User: An exposed phenylalanine, with arginines around it, marks a helical site on a CobQ/CobB/MinD/ParA nucleotide binding domain-containing protein from Gammaproteobacteria. Here are that target and an 80-residue minibinder.

Target: MDTPEQSNKQRSSAEPMVSIQVLNACRILVINGKGGAGKTTVSTNLAAWLAHRGERTVLVDADPQASSHYWVTHRDPVLPSIYSVKIETNSRTTRSFQWRAPKPTRWLITDAPPGLTGPALDDLVQDHDLIVVPVQPSDIDIRASARFIGELLLTQNMRRKRRPIAVVANRVKQQTNAWERLQKFLLSLNIPFPATLRDTQNYVRAYSEGRGIVDYPFQSHARDRQDWEILIRWLDAQNSTHEWLKDESPSNTITNAS

Starting binder: MSLEEYEEAGELSEEQVEEIKKEFIEALAKAKNHEEIIALAEKYSKVLGKDPDLLDLYFMVLEFFYDQGDLEAFKEELSS

Reply: The binder faces that residue, the target's Phe185, with helix 4, while helix 3 supplies further contacts. All structures and outcomes here are computed predictions, not laboratory measurements. Each variant is compared with the template, the best design so far.

User: If we make Leu55Met in the binder, do we lose predicted affinity?

Reply: No, predicted affinity is about the same. On helix 4, Leu55 rests against the target's Arg143 and Ala146. Methionine keeps only Ala146, and Arg143 trades its contact with binder Pro52 for a hydrogen bond to the backbone of binder Gly49. These changes may balance out, and the template keeps leucine.

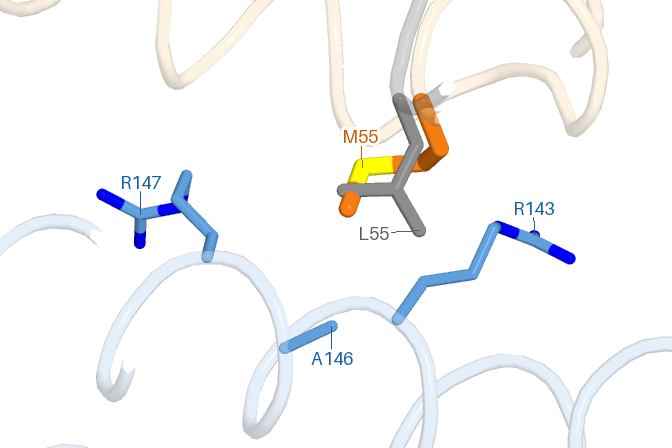
Leu55Met near target Arg143, Ala146 and Arg147, with the old side chain gray, the new one orange and target residues blue. Throughout, dashed lines are the polar contacts of just the one model drawn; a bond that most other predictions lack is treated as absent in the text.

User: Is binding impaired by Leu55Tyr?

Reply: Yes, predicted binding is severely impaired, and no reliable bound arrangement emerges. The space beside the target's Arg143 and Ala146 seems to accept leucine or flexible methionine but not a bulky, rigid ring.

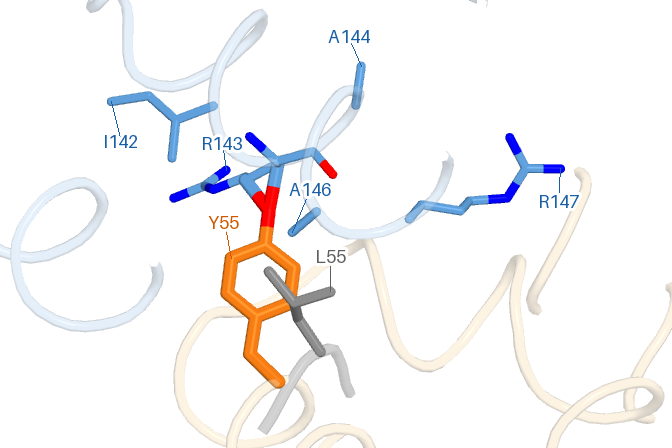
Leu55Tyr beside target Arg143, Ala146 and Arg147.

User: Describe how the Ala41Val + Asp56Glu variant binds compared with the template.

Reply: It is predicted to bind far more weakly, and cannot be placed with confidence. In the template, Ala41 on helix 3 grazes the target's Leu154, and Asp56 on helix 4 forms a salt bridge with the target's Arg181. Either swap could be responsible.

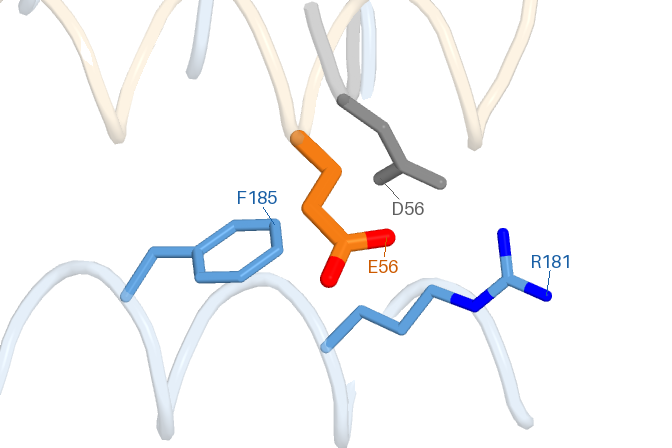
The Asp56Glu swap of this pair, with target Arg181 and Phe185.

User: If we make Asp56Glu alone, do we lose affinity?

Reply: Yes, predicted affinity falls sharply, again without a dependable complex. Glutamate keeps the charge but adds a methylene, so pairing with the target's Arg181 probably depends on aspartate's shorter reach. This swap is enough to explain the previous result, leaving the effect of Ala41Val unknown.

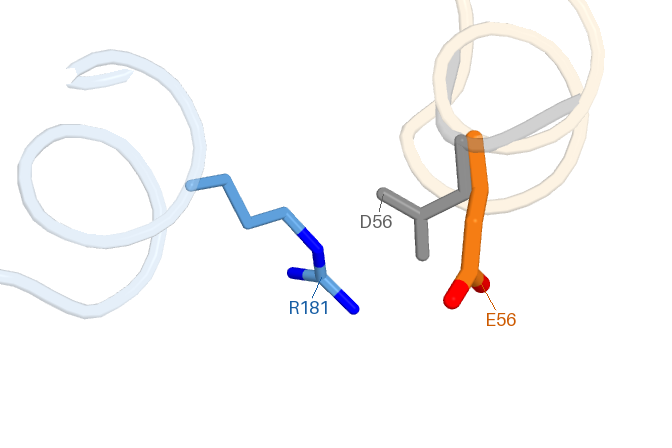
Asp56Glu laid onto the template's pose, beside target Arg181.

User: Is binding impaired by Asp67Asn?

Reply: Not at all; predicted binding is enhanced. Asp67 on helix 4 has no stable contact with the target, whereas asparagine brushes the target's Ser188 and Leu189. A neutral amide may suit that partly nonpolar edge, though such light contact hardly explains the gain, and binder Ser45 loses its hydrogen bond to target Glu151. Asn67 joins the template.

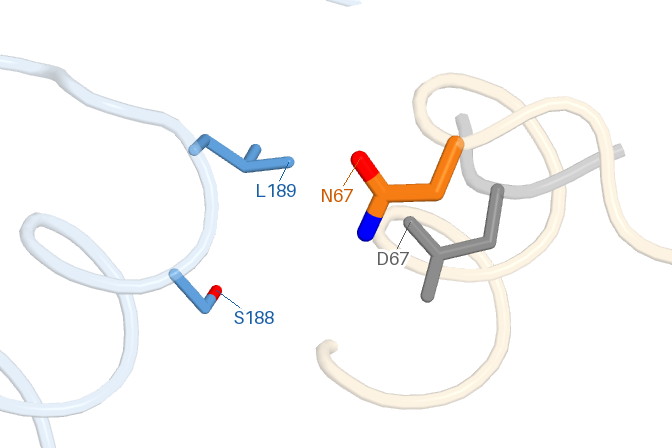
Asp67Asn next to target Ser188 and Leu189.

User: How does the Asn67Thr variant compare with this new template?

Reply: It is expected to bind more weakly. Threonine gives up the light touch on the target's Ser188 and Leu189, and binder Glu63 comes away from target Phe185. Being neutral is apparently not enough; asparagine's longer reach may matter too.

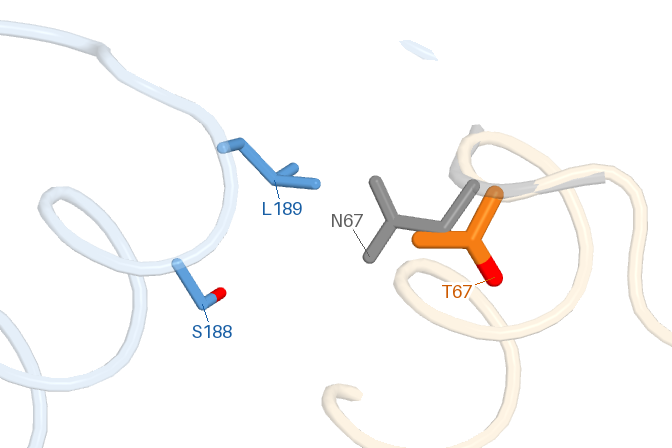
Asn67Thr next to target Ser188 and Leu189.

User: If we make Gly49Thr + Pro52Asp, do we lose affinity?

Reply: No, we gain predicted affinity. On helix 3, Gly49 only skims the target's Arg143 and Arg147, while threonine settles against Arg147. On helix 4, Asp52 retains proline's packing and backbone hydrogen bond with target Arg181 and adds salt bridges to both Arg143 and Arg181.

Nearby, the backbone of binder Lys50 gains a hydrogen bond to Arg143, and binder Leu55 shifts from the target's Arg143 and Ala146 to Arg181. An acid between arginines makes chemical sense, but neither swap can take the credit alone. Both are carried forward.

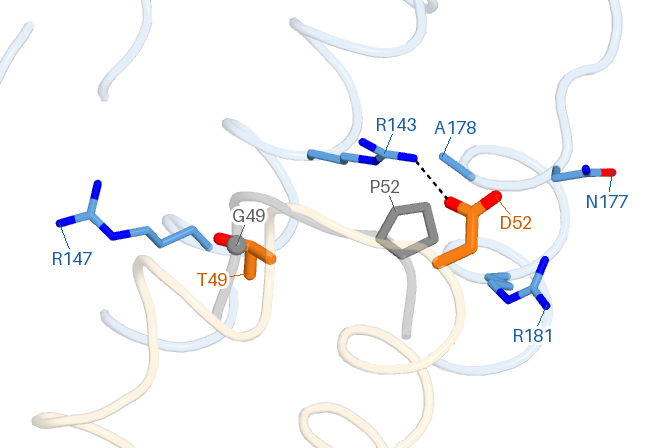
Gly49Thr + Pro52Asp among target Arg143, Arg147 and Arg181.

User: Is binding impaired by Lys50Asp?

Reply: Yes, modelled binding is greatly impaired, with no trustworthy placement. Lys50 on helix 3 bonds to the target's Arg143 through its backbone, which aspartate also has, so the contacts don't explain the loss. An acid near an arginine is no guarantee of improvement.

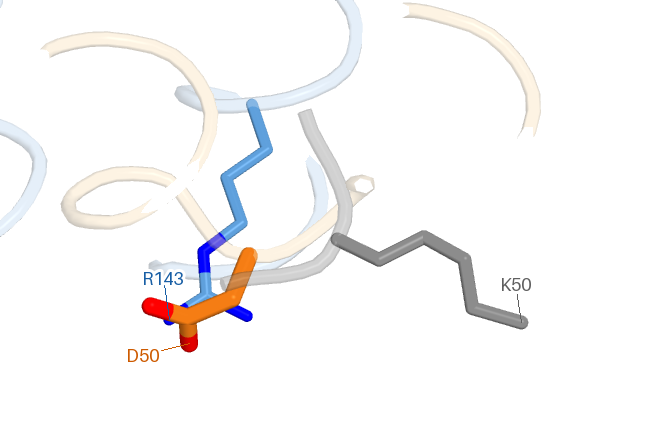
Lys50Asp overlaid on the template's pose, near target Arg143.

User: Describe how the Leu62Gly variant binds relative to the template.

Reply: It binds far more weakly in the prediction, which finds no convincing complex. Leu62 on helix 4 nestles against the target's Gly150, Leu154 and Phe185. Glycine probably leaves that hydrophobic hollow empty and may also loosen the helix.

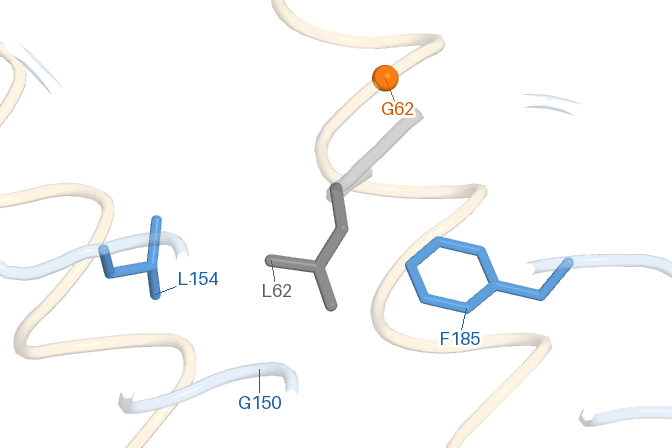
Leu62Gly laid onto the template's pose, facing target Gly150, Leu154 and Phe185.

User: If we make Leu62Ile, do we lose affinity?

Reply: Yes, computed affinity drops steeply, and the binder's position is again uncertain. Isoleucine matches leucine in size and greasiness but branches closer to the backbone. The surface over the target's Gly150 therefore seems to need leucine's shape as well as its bulk.

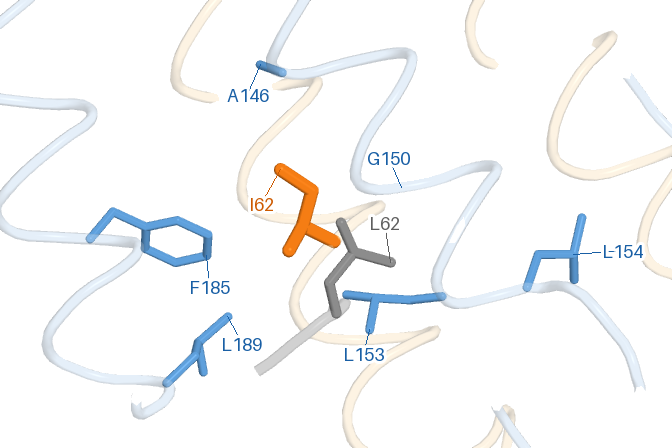
Leu62Ile amid target Gly150, Leu153, Leu154 and Phe185.

User: Is binding impaired by Phe59Ile?

Reply: Yes, it is predicted to be impaired. Phe59 on helix 4 spans the target's Ala146, Arg181, Leu182 and Phe185, while isoleucine reaches only Phe185. Farther off, binder Phe65 loses contact with target Arg159, and binder Tyr66 loses its hydrogen bond to the backbone of target Leu153. The broad ring likely helps seat the whole helix.

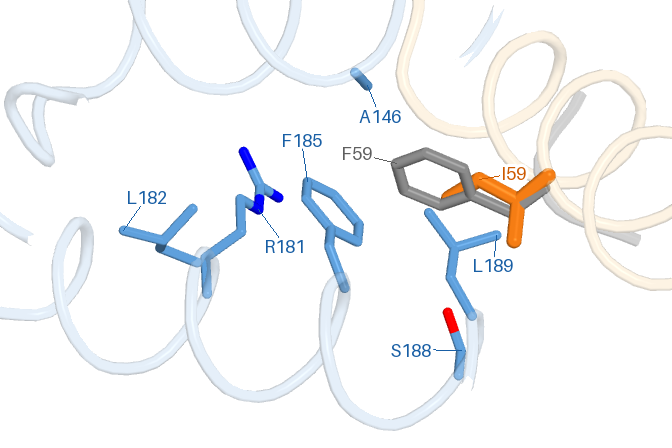
Phe59Ile facing target Ala146, Arg181, Leu182 and Phe185.

User: How does the Lys46Ser variant bind compared with the template?

Reply: It is predicted to bind about as well. Lys46 on helix 3 lies along the target's Arg147, which serine scarcely reaches. That contact seems to be worth little, perhaps because like charges offset the packing. The template retains lysine.

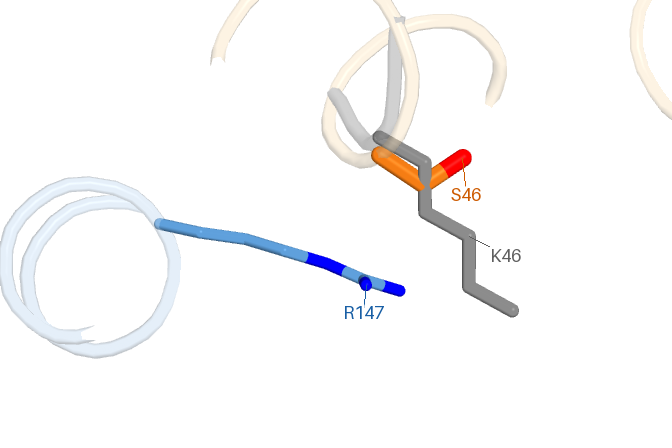
Lys46Ser beside target Arg147.

User: If we make Phe65Leu, do we lose affinity?

Reply: No, modelled affinity rises. Phe65 on helix 4 touches the target's Leu154 and Arg159, and leucine keeps just Leu154. Hydrogen bonds appear elsewhere, from binder Ser45 to target Arg147, and from the backbones of binder Thr49 and Tyr66 to target Arg143 and Arg162, respectively.

In exchange, the binder's Lys50 and Tyr66 lose their bonds to target Arg143 and Leu153, and binder Tyr58 leaves target Gly150. The smaller side chain may let the binder settle differently across the site. Leu65 enters the template.

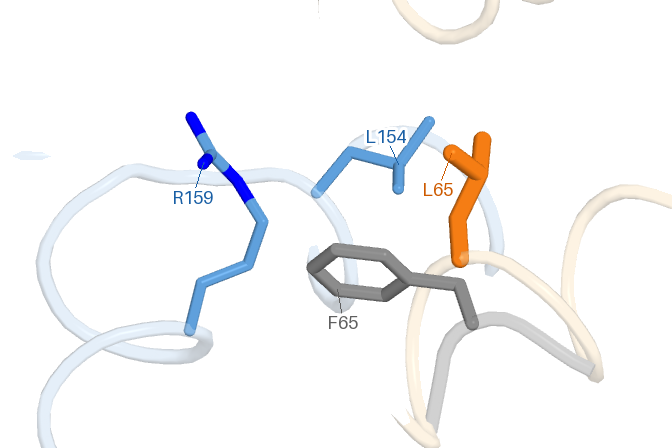
Phe65Leu with target Leu154 and Arg159.

User: Is binding impaired by Asp52Tyr + Phe59Tyr?

Reply: Yes, predicted binding is badly impaired, leaving no credible bound structure. Tyr52 cannot make aspartate's salt bridges to the target's Arg143 and Arg181, and Tyr59 would bring a hydroxyl to the largely nonpolar patch around target Phe185. This pair doesn't separate those possible costs.

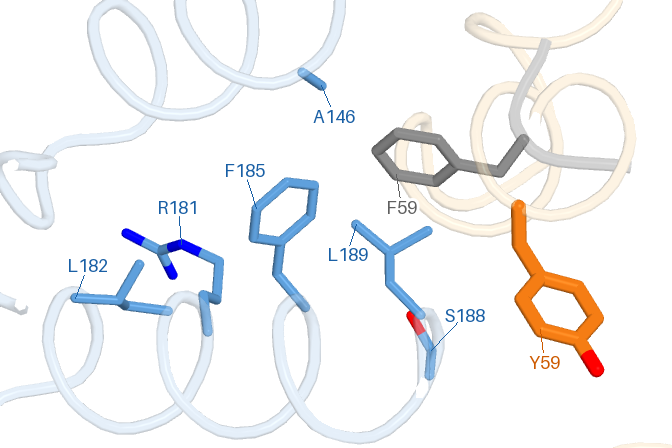
The Phe59Tyr swap of this pair, with target Ala146, Arg181, Leu182 and Phe185.

User: Describe how the Ile38Trp variant binds compared with the template.

Reply: It is expected to bind much more weakly. Tryptophan on helix 3 keeps isoleucine's contacts with the target's Leu154 and Arg159, and binder Ala41 and Glu42 now press on Leu154 too. However, binder Ser45 loses its packing and hydrogen bond with target Arg147, and binder Thr49 its backbone bond to target Arg143. The large ring may tilt the helix, gaining contact at one end at the other's expense.

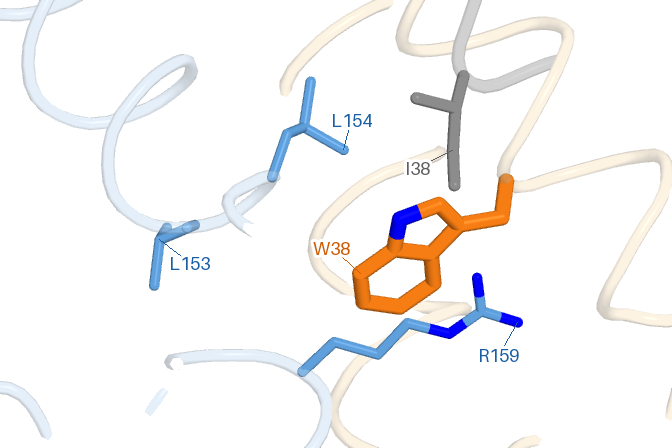
Ile38Trp near target Leu153, Leu154 and Arg159.

User: If we make Glu35Arg, do we lose affinity?

Reply: Yes, predicted affinity falls a long way, and no well-defined complex results. Glu35 on helix 3 forms a salt bridge with the target's Arg159. Reversing the charge presumably turns that attraction into repulsion.

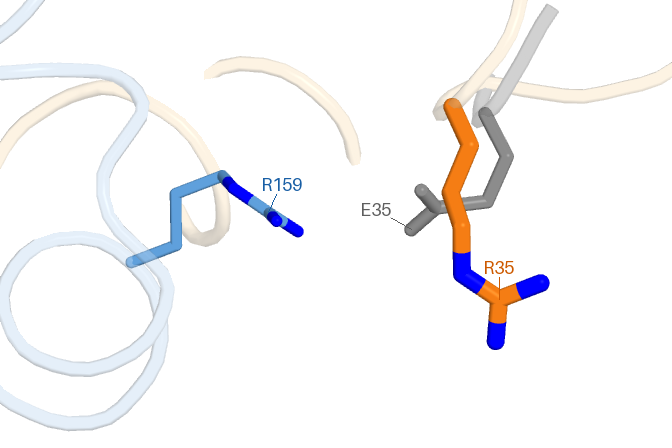
Glu35Arg superimposed on the template's pose, beside target Arg159.

User: Is binding impaired by Phe59Tyr + Gln68Glu?

Reply: Yes, computed binding is impaired. Tyr59 meets the same target residues as phenylalanine, but binder Asp52 loses its salt bridge and backbone hydrogen bond to target Arg181. In a binder loop, Glu68 gives up glutamine's faint contact with target Arg159. Neither swap is isolated, and neither is kept. The drop is milder than with Asp52Tyr + Phe59Tyr, which suggests that Asp52Tyr adds to the damage there.

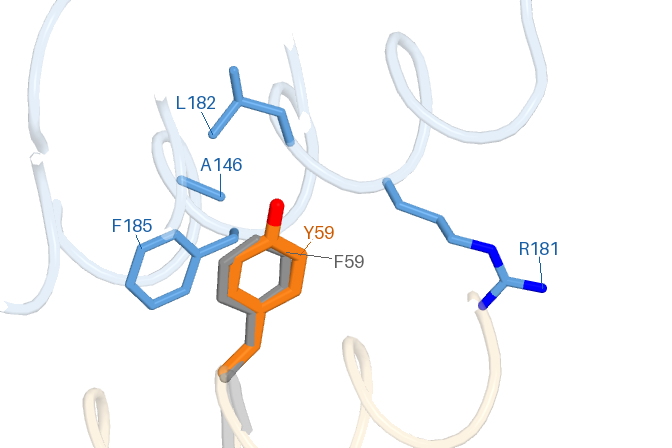
Phe59Tyr from this variant, facing target Ala146, Arg181, Leu182 and Phe185.

User: Which design comes out best overall?

Reply: The one carrying Gly49Thr + Pro52Asp + Phe65Leu + Asp67Asn. It is predicted to bind far better than the starting binder, with a confidently modelled interface.

Final binder: MSLEEYEEAGELSEEQVEEIKKEFIEALAKAKNHEEIIALAEKYSKVLTKDDDLLDLYFMVLEFLYNQGDLEAFKEELSS

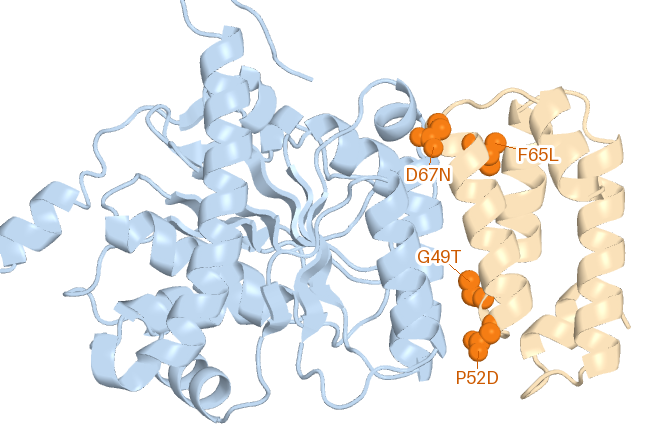
The final complex, with the target pale blue, the binder pale orange and the side chains that differ from the start as orange spheres.

User: So what does this target want from a binder?

Reply: The predictions favor a closely fitted hydrophobic center on helix 4: phenylalanine at 59 and leucine at 62 against the target's Phe185 and its neighbors, and leucine at 65 on target Leu154. The binder's Ile38 and Tyr66 extend that surface.

Around it, they favor acids placed to meet the target's arginines: binder Glu35 for Arg159, Asp56 for Arg181, and Asp52 between Arg143 and Arg181, accompanied by Thr49 against Arg147. At the edge, binder position 67 does best as asparagine, which hydrogen-bonds to target Arg162 in the final design.

The binder tolerates serine at 46 and methionine at 55. The predictions argue against large rings at 38 or 55, charge reversal at 35 or 50, glycine at 62, and isoleucine at 59. Even the conservative-looking Asp56Glu and Leu62Ile are best avoided, since length and branching appear to matter at those positions as well as chemical class.